Side chain replacements in a minibinder against a Bacteroidales thioredoxin domain-containing protein

The binder covers a largely acidic surface on a thioredoxin domain-containing protein from Bacteroidales. A helical stretch displays a tyrosine and a leucine among several aspartates, and a neighboring loop carries a tryptophan between two glutamates. All structures and binding outcomes described here come from computation rather than experiment.

Target sequence: MKKILLTLAAVMAFITVASAQDFPNVSVEDRSGKEIMTKELLGKPMIVSFWAITCKPCIMELNAMNDMYYDWLDEADFEIVAVSIDDARSSSRAKAMSSEWEFTCLYDVNQDMKRAMNVSLTPQTFIVDAEGNIVYSHSGYTPGSEVELFEKIKEIANE

Starting binder, 64 residues: MARKMPDPNDPAEIARFFRARLAERRADGGPGARRRIRLLRRHVLRRYPENITPDVRALLAEYA

Predicted starting complex, target first:
Amino acid sequence: MKKILLTLAAVMAFITVASAQDFPNVSVEDRSGKEIMTKELLGKPMIVSFWAITCKPCIMELNAMNDMYYDWLDEADFEIVAVSIDDARSSSRAKAMSSEWEFTCLYDVNQDMKRAMNVSLTPQTFIVDAEGNIVYSHSGYTPGSEVELFEKIKEIANE
Amino acid sequence: MARKMPDPNDPAEIARFFRARLAERRADGGPGARRRIRLLRRHVLRRYPENITPDVRALLAEYA
Repeated sequence: MKKILLTLAAVMAFITVASAQDFPNVSVEDRSGKEIMTKELLGKPMIVSFWAITCKPCIMELNAMNDMYYDWLDEADFEIVAVSIDDARSSSRAKAMSSEWEFTCLYDVNQDMKRAMNVSLTPQTFIVDAEGNIVYSHSGYTPGSEVELFEKIKEIANE
Repeated sequence: MARKMPDPNDPAEIARFFRARLAERRADGGPGARRRIRLLRRHVLRRYPENITPDVRALLAEYA
């Protein structure tokens, strides 16, 4: 019975790890145009928010989160990562539009991250835990829903 | 680095936090960098009013 129990526990642990949705490891640009690999972002829970220069509700959401950013960091240890899906022709405008946001801004100019995370429409928001599991996903934005997003990541960051 | 918020009762930790983020914003550049630094300034002055070292207070004044 002990040998069977150990075998089942190992299989369950392996199955659990294999079934987790993983944060991708793809190349994106930072604000300066430097390539980074997205697995370098792991280490604490993060809100990953996909936006585009033509997406007014995206801009509203990210502006609202920027206004609260430091107040939220006082309550929980996490990061916000805004990812533009604008291509290379629009990337300079995306960088200019995001230049006042205090959180991490990345530019998916080849749309590799967009494809890997199955993003078709913006706004699209994910919560990723410190280990790289995608634990929450939401499409769209209604003013005030950023507070619910913060409460969720605060719960995860304080576990 | 870490984006951990400083102990509000530790002036040295507040100074390190502010200087690190200021340096990062200066290095990043861009048209919004000064506005980002002003957001940081507003937060530091509001949250840590009793524990700002004179050298940090001088830096904060540059972005009034």

In the starting design, binder residues M5, F17, R21, L39, L40 and H43 gather around target Y70. Binder arginines form salt bridges with the target's acids: R3 with E79, R25 and R36 with E102, R35 with E100, R46 with D71, and R47 with D74. Each variant is made from the running best, initially this design, and compared with it.

With R21Y/R36H, predicted binding goes down. Binder R21, in the first helix, lies against target Y70, while R36, in the second, spans target E100 to E102. The variant cannot be placed reliably on the target. Histidine is shorter than arginine and mostly neutral, so the salt bridge to E102 may be lost, but either replacement could be responsible.

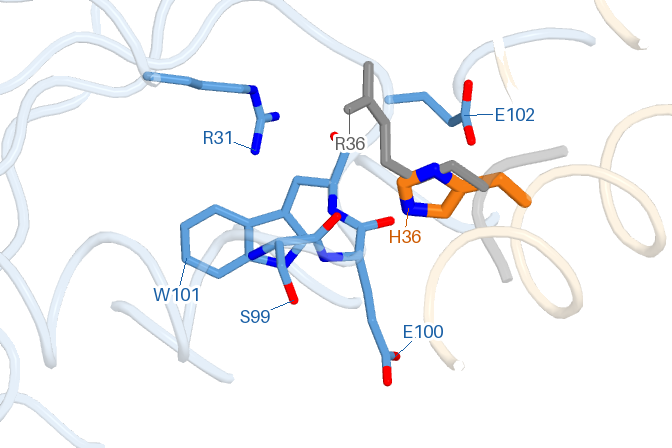
R36H near target R31 and S99 to E102, with the old side chain gray, the new one orange and target residues blue. Throughout, dashed lines are the polar contacts of just the one model drawn; the text follows the consensus of the predictions, so the two can differ.

The G32Q variant is predicted to associate less readily than the running best. Binder G32, at the beginning of the second helix, hydrogen bonds through its backbone to target S99. No dependable pose emerges with glutamine. Glycine lacks a side chain, and so close an approach may leave little room for one.

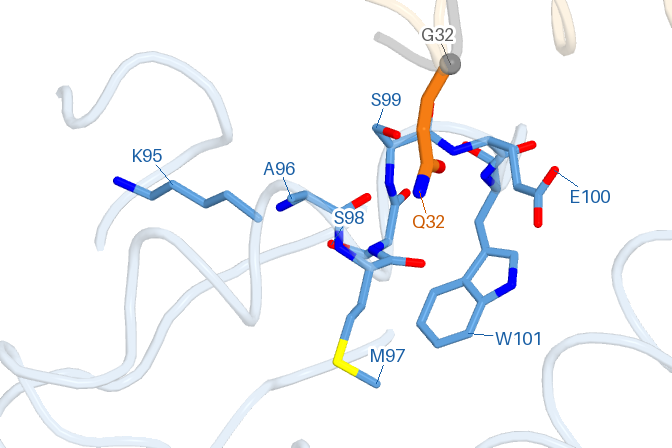
G32Q laid onto the earlier pose, beside target K95 to W101.

Modelling places R3K/P31Y about level with the running best, and it is not carried forward. In the binder's N-terminal loop, lysine keeps the salt bridge to target E79 and adds hydrogen bonds to Y69 and the E102 backbone. Tyrosine at loop position 31 only grazes target S99, where proline rested, and binder L39 loses touch with E102. These gains and losses may cancel.

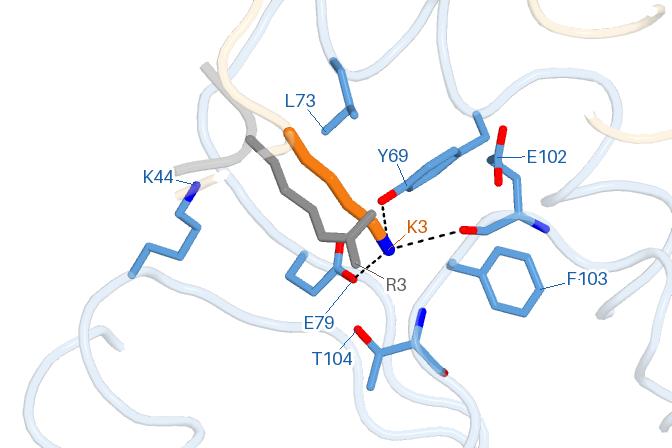
R3K with target Y69, E79 and E102.

H43M in the binder weakens predicted binding to the target. H43 sits in the second helix against target Y70, and the methionine variant has no trustworthy placement. A compact polar ring may suit this spot, near target D71 and D74, better than a flexible nonpolar chain, at least in the starting pose.

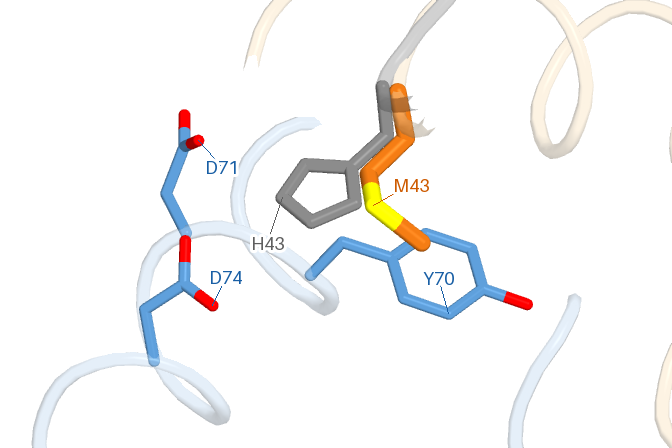
H43M superimposed on the earlier pose, with target Y70, D71 and D74.

The D28A/H43M variant is expected to keep roughly the affinity of the running best. Binder D28, in the first helix, has no stable partner, and alanine there just brushes target E100. M43 lies against target Y70, but the binder sits differently. Compared with H43M alone, D28A appears to compensate, perhaps by removing a negative charge near an acidic surface. Neither replacement is kept.

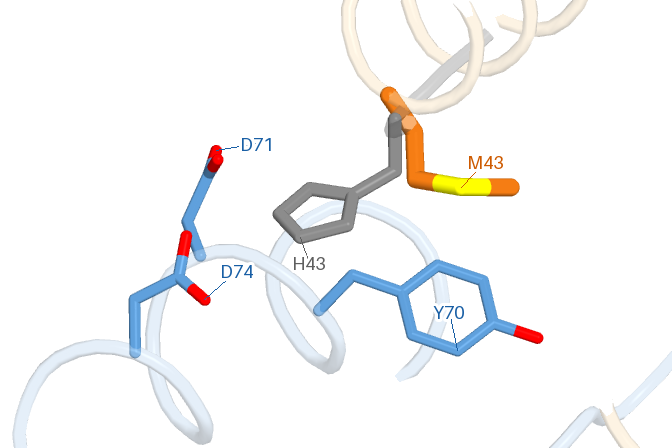
H43M beside target Y70, D71 and D74.

For G32N/H43I, computed binding goes down. The pair alters both the glycine bonded to target S99 and the histidine against target Y70, and the resulting pose is uncertain. Asparagine may crowd the target, and branched isoleucine may fit the helix poorly, but their effects cannot be separated.

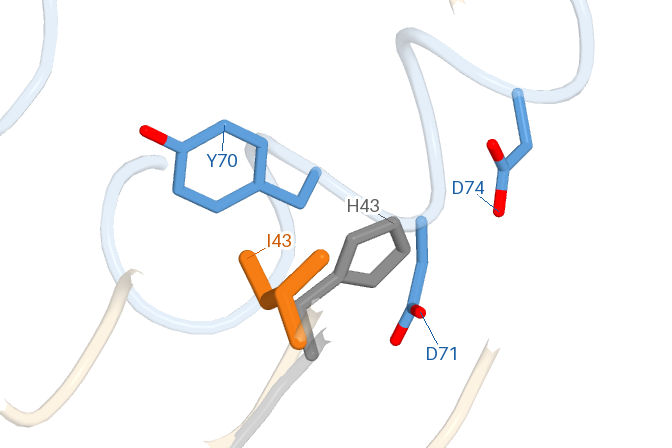
H43I laid onto the earlier pose, near target Y70, D71 and D74.

The R35A/R36A variant is predicted to associate far more readily than the running best. These second-helix arginines give up their salt bridges to target E100 and E102. A35 only skims E100, while A36 rests on both glutamates and no longer puts a positive charge near target R31. Elsewhere, binder R21 gains a hydrogen bond to target Y70 and R3 gains one to the E102 backbone, although P31 and L39 lose some packing. Less bulk across the pair may let the binder settle more favorably, but neither replacement can be credited alone. Both are carried forward.

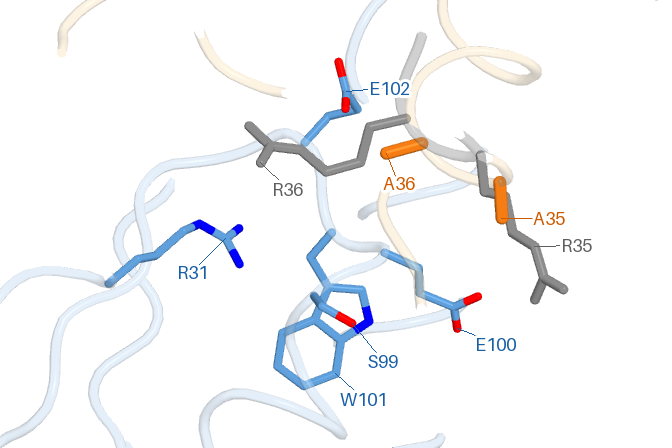
R35A and R36A facing target R31 and S99 to E102.

Modelling puts D28L/A36K below the new running best, in which binder D28 forms a salt bridge with target R31. Leucine loses that interaction. Lysine at 36 reaches target W101 and the S99 backbone, but brings a like charge near target R31 without forming a salt bridge of its own. Either change in charge could contribute.

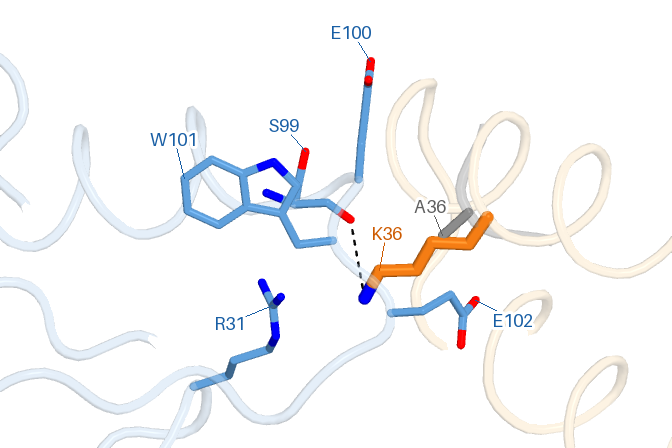
A36K among target R31 and S99 to E102.

L40I/R47Y greatly weakens predicted binding. In the binder's second helix, L40 presses against target Y70 and R47 pairs with target D74. The variant yields no reliable pose. Tyrosine cannot supply the charge for that salt bridge, and isoleucine branches closer to the backbone than leucine, so both are plausible causes.

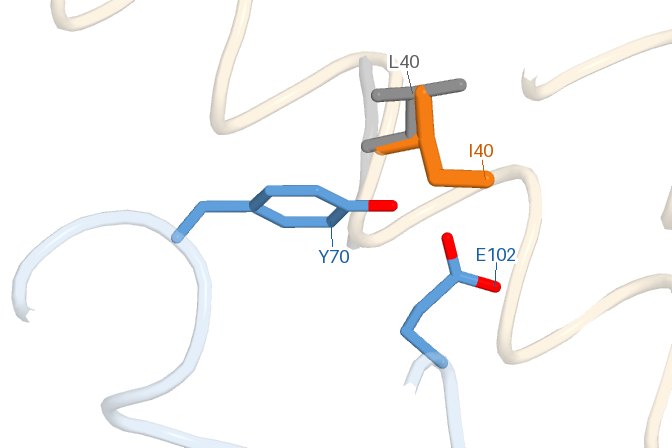
L40I overlaid on the earlier pose, with target Y70 and E102.

The M5L/D28E variant is expected to have about the same affinity as the running best, and is set aside. Leucine in the binder's N-terminal loop covers target Y70 and L73 as methionine does, and also meets D74. Glutamate preserves the salt bridge to target R31. Binder R42 gains a partner in target D67, while R21 loses its hydrogen bond to Y70. Conserving each side chain's character probably explains the tolerance.

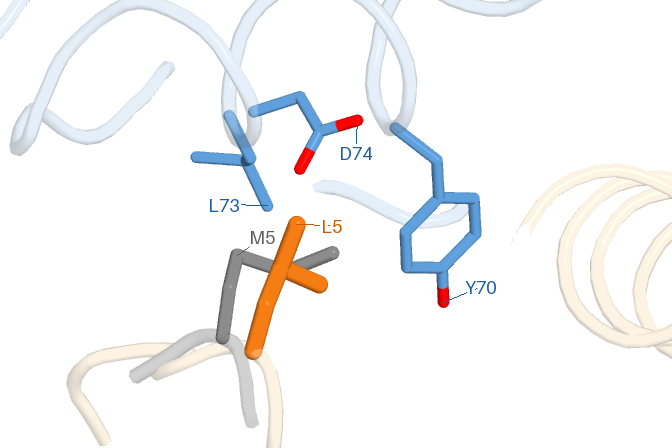
M5L with target Y70, L73 and D74.

With G32N/R46Y, predicted binding falls sharply, and the binder cannot be positioned with confidence. Asparagine again adds a side chain where the binder backbone meets target S99. Tyrosine, further along the second helix, removes the charge that pairs with target D71. Either or both may account for the fall.

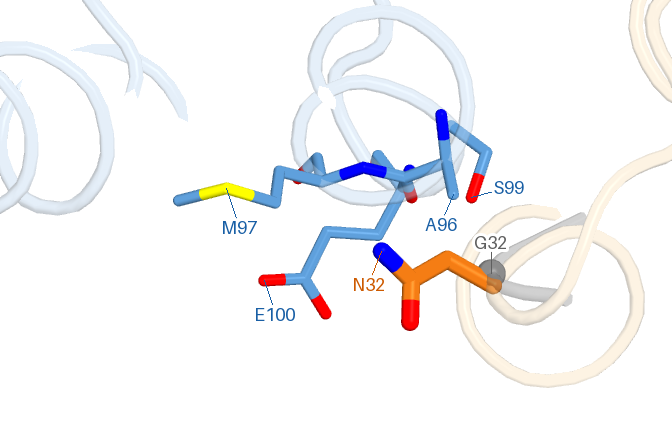
G32N laid onto the earlier pose, near target A96, M97, S99 and E100.

The R21K/G32E variant is modelled as associating far less readily than the running best. Lysine retains binder R21's hydrogen bond to the target E102 backbone, but loses the salt bridge to that residue and the hydrogen bond to Y70. Arginine's broad tip may be better able to serve several partners. Glutamate at 32 loses the backbone bond to target S99 and adds negative charge near an acidic loop.

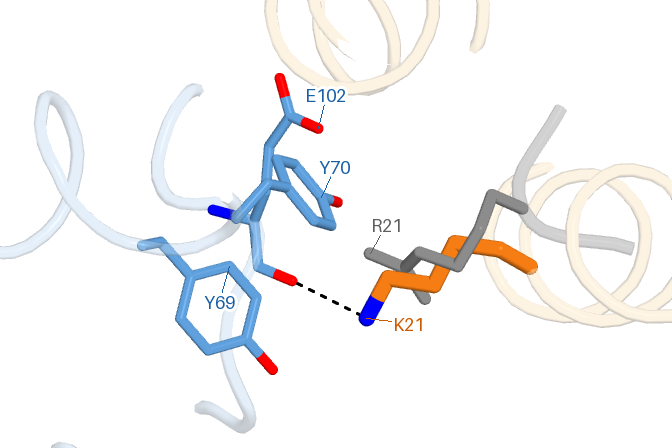
R21K beside target Y69, Y70 and E102.

Computation ranks L39R/R47F far below the running best. Binder L39, in the second helix, contacts target N66, and R47 pairs with target D74. The variant puts a charge at a packing position and removes one from a salt bridge. Its pose is too uncertain to show which matters more.

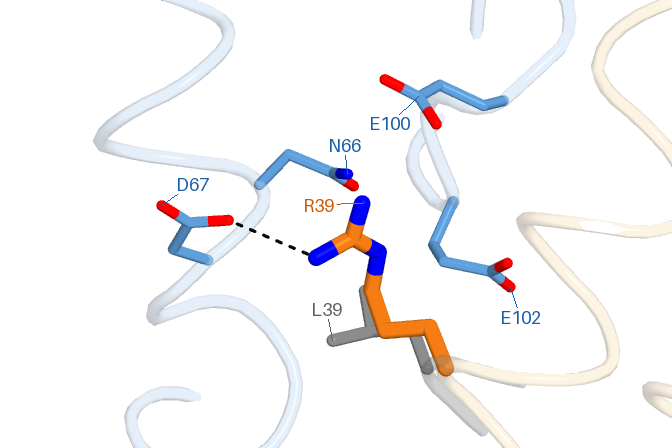
L39R with target N66, D67, E100 and E102.

A2V/L40M in the binder greatly weakens modelled binding. Valine in the N-terminal loop touches target K44 just as alanine does, and methionine lies against target Y70 just as leucine does. The contacts do not explain this loss.

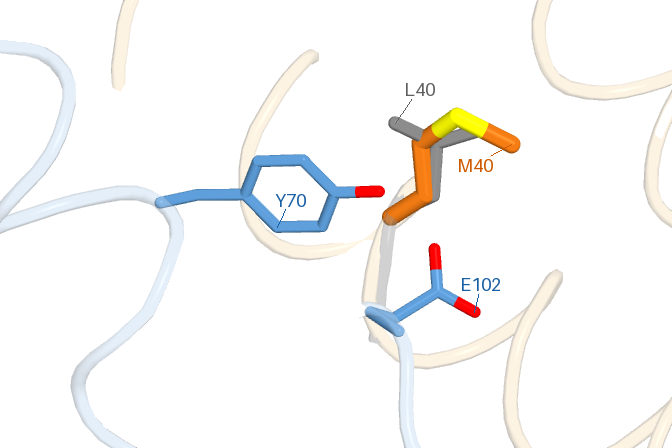
L40M next to target Y70 and E102.

The R3P/G30S variant is expected to gain affinity for the target. Binder R3 has a salt bridge to target E79 and hydrogen bonds to target K44, Y69, E102 and T104, whereas proline retains only the packing against L73. However, binder A2 now also meets L73 and bonds through its backbone to E79. Loop position 30 scarcely reaches target S99 as either glycine or serine, and binder D28 parts from target R31. Proline may stiffen the N-terminal loop in a useful shape, although a contribution from serine cannot be excluded. Both replacements enter the running best.

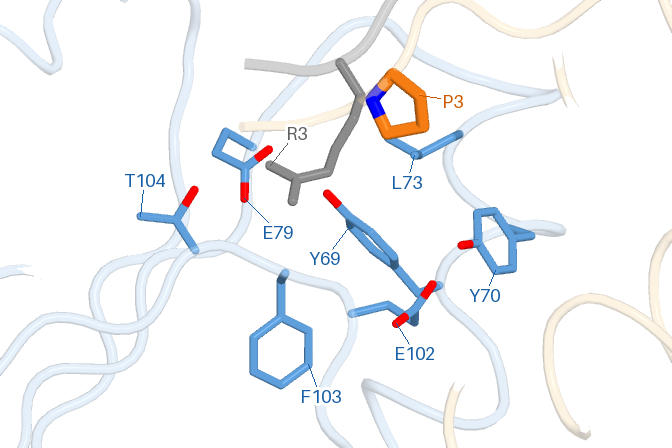
R3P near target Y69, L73, E79 and E102 to T104.

With A36R, predicted binding goes up, and the replacement is kept. Alanine here contacts only target E100. The restored arginine extends along E100, W101 and E102 and forms a salt bridge with E102, which apparently outweighs its proximity to target R31. Binder R21 also gains packing against Y70, and L39 against E102. This hints that the earlier double alanine gain owed more to R35A, though the surrounding design has since changed.

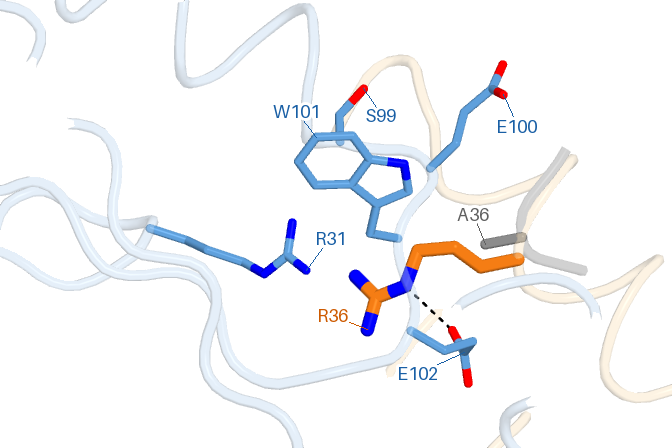
A36R facing target R31 and S99 to E102.

The R36Q/L40H variant is predicted to associate far less readily than the running best. Glutamine hydrogen bonds to the backbone of target S99 and W101 but forfeits the E102 salt bridge. Histidine still meets target Y70, though with a more polar side chain than leucine, and binder A2, R21 and R25 each lose some packing. The new hydrogen bonds seem insufficient to offset these changes.

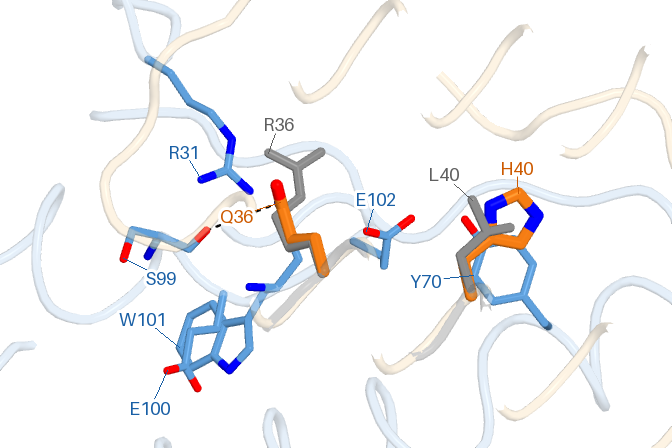
R36Q and L40H with target R31, Y70 and S99 to E102.

Modelling places A33I/R36L far below the running best. Binder A33 only grazes target S99, and isoleucine finds no lasting contact. Leucine at 36 touches only target E102 and cannot pair with its charge. Binder G32 also loses its backbone bond to S99, suggesting that the pair unsettles the beginning of the second helix.

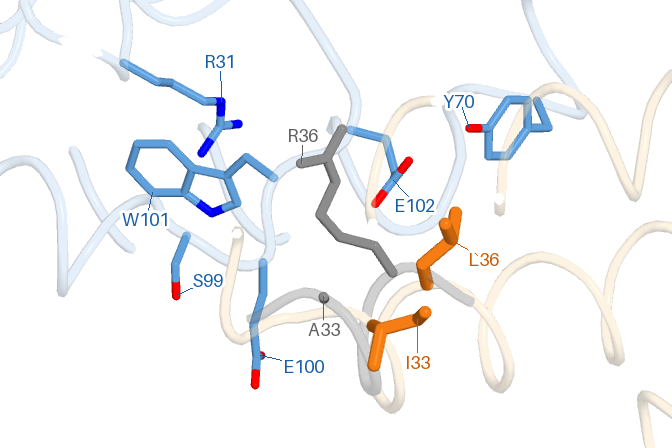
A33I and R36L with target R31, Y70 and S99 to E102.

L39R alone greatly weakens predicted binding. Leucine lies against target N66, Y70 and E102. Arginine gains a salt bridge to target D67 but leaves Y70, and binder R21 loses both its hold on Y70 and its salt bridge to E102. The added charge pair appears to be poor compensation for disturbing the cluster around the tyrosine.

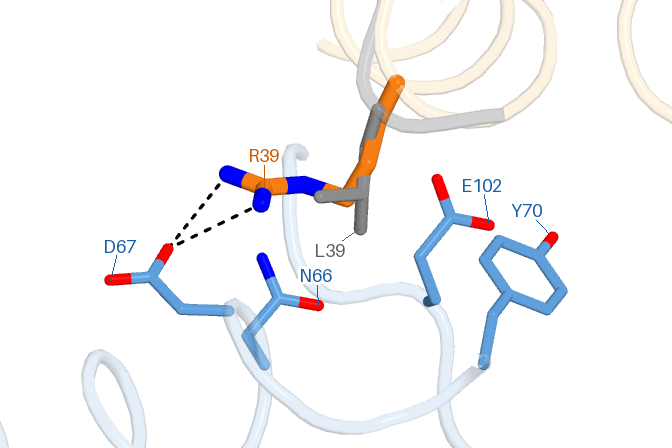
L39R among target N66, D67, Y70 and E102.

The best design overall carries R3P/G30S/R35A, with position 36 returned to arginine. It is predicted to bind far better than the start, and its interface is modelled with confidence.

Final sequence: MAPKMPDPNDPAEIARFFRARLAERRADGSPGARARIRLLRRHVLRRYPENITPDVRALLAEYA

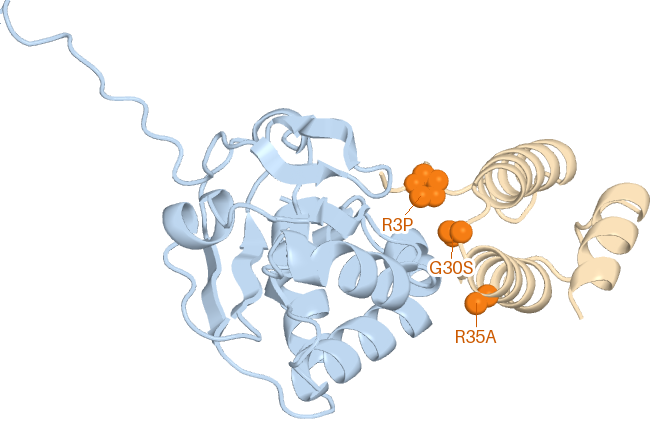
The whole final complex, with the target pale blue, the binder pale orange and the R3P, G30S and R35A side chains as orange spheres.

The predictions favor a binder that surrounds target Y70 with nonpolar side chains at positions 5, 17, 39 and 40, joined by R21 and H43. Around that center, they favor arginines that reach specific target acids: R21, R25 and R36 for E102, R42 for D67, R46 for D71, and R47 for D74. Near target S99 and E100, the preference is for small residues, glycine at binder position 32 and probably alanine at 35. Proline at 3, tested only together with serine at 30, suits an N-terminal loop lying against target L73 and E79.

The clearest things to avoid are a bulky side chain at binder position 32 and arginine at 39. Variants that replace L40, R21, R46 or R47 also fare worse, although each carries a second replacement. Even on this acidic surface, the predictions favor added positive charge only where it finds a partner and leaves the packing around target Y70 intact.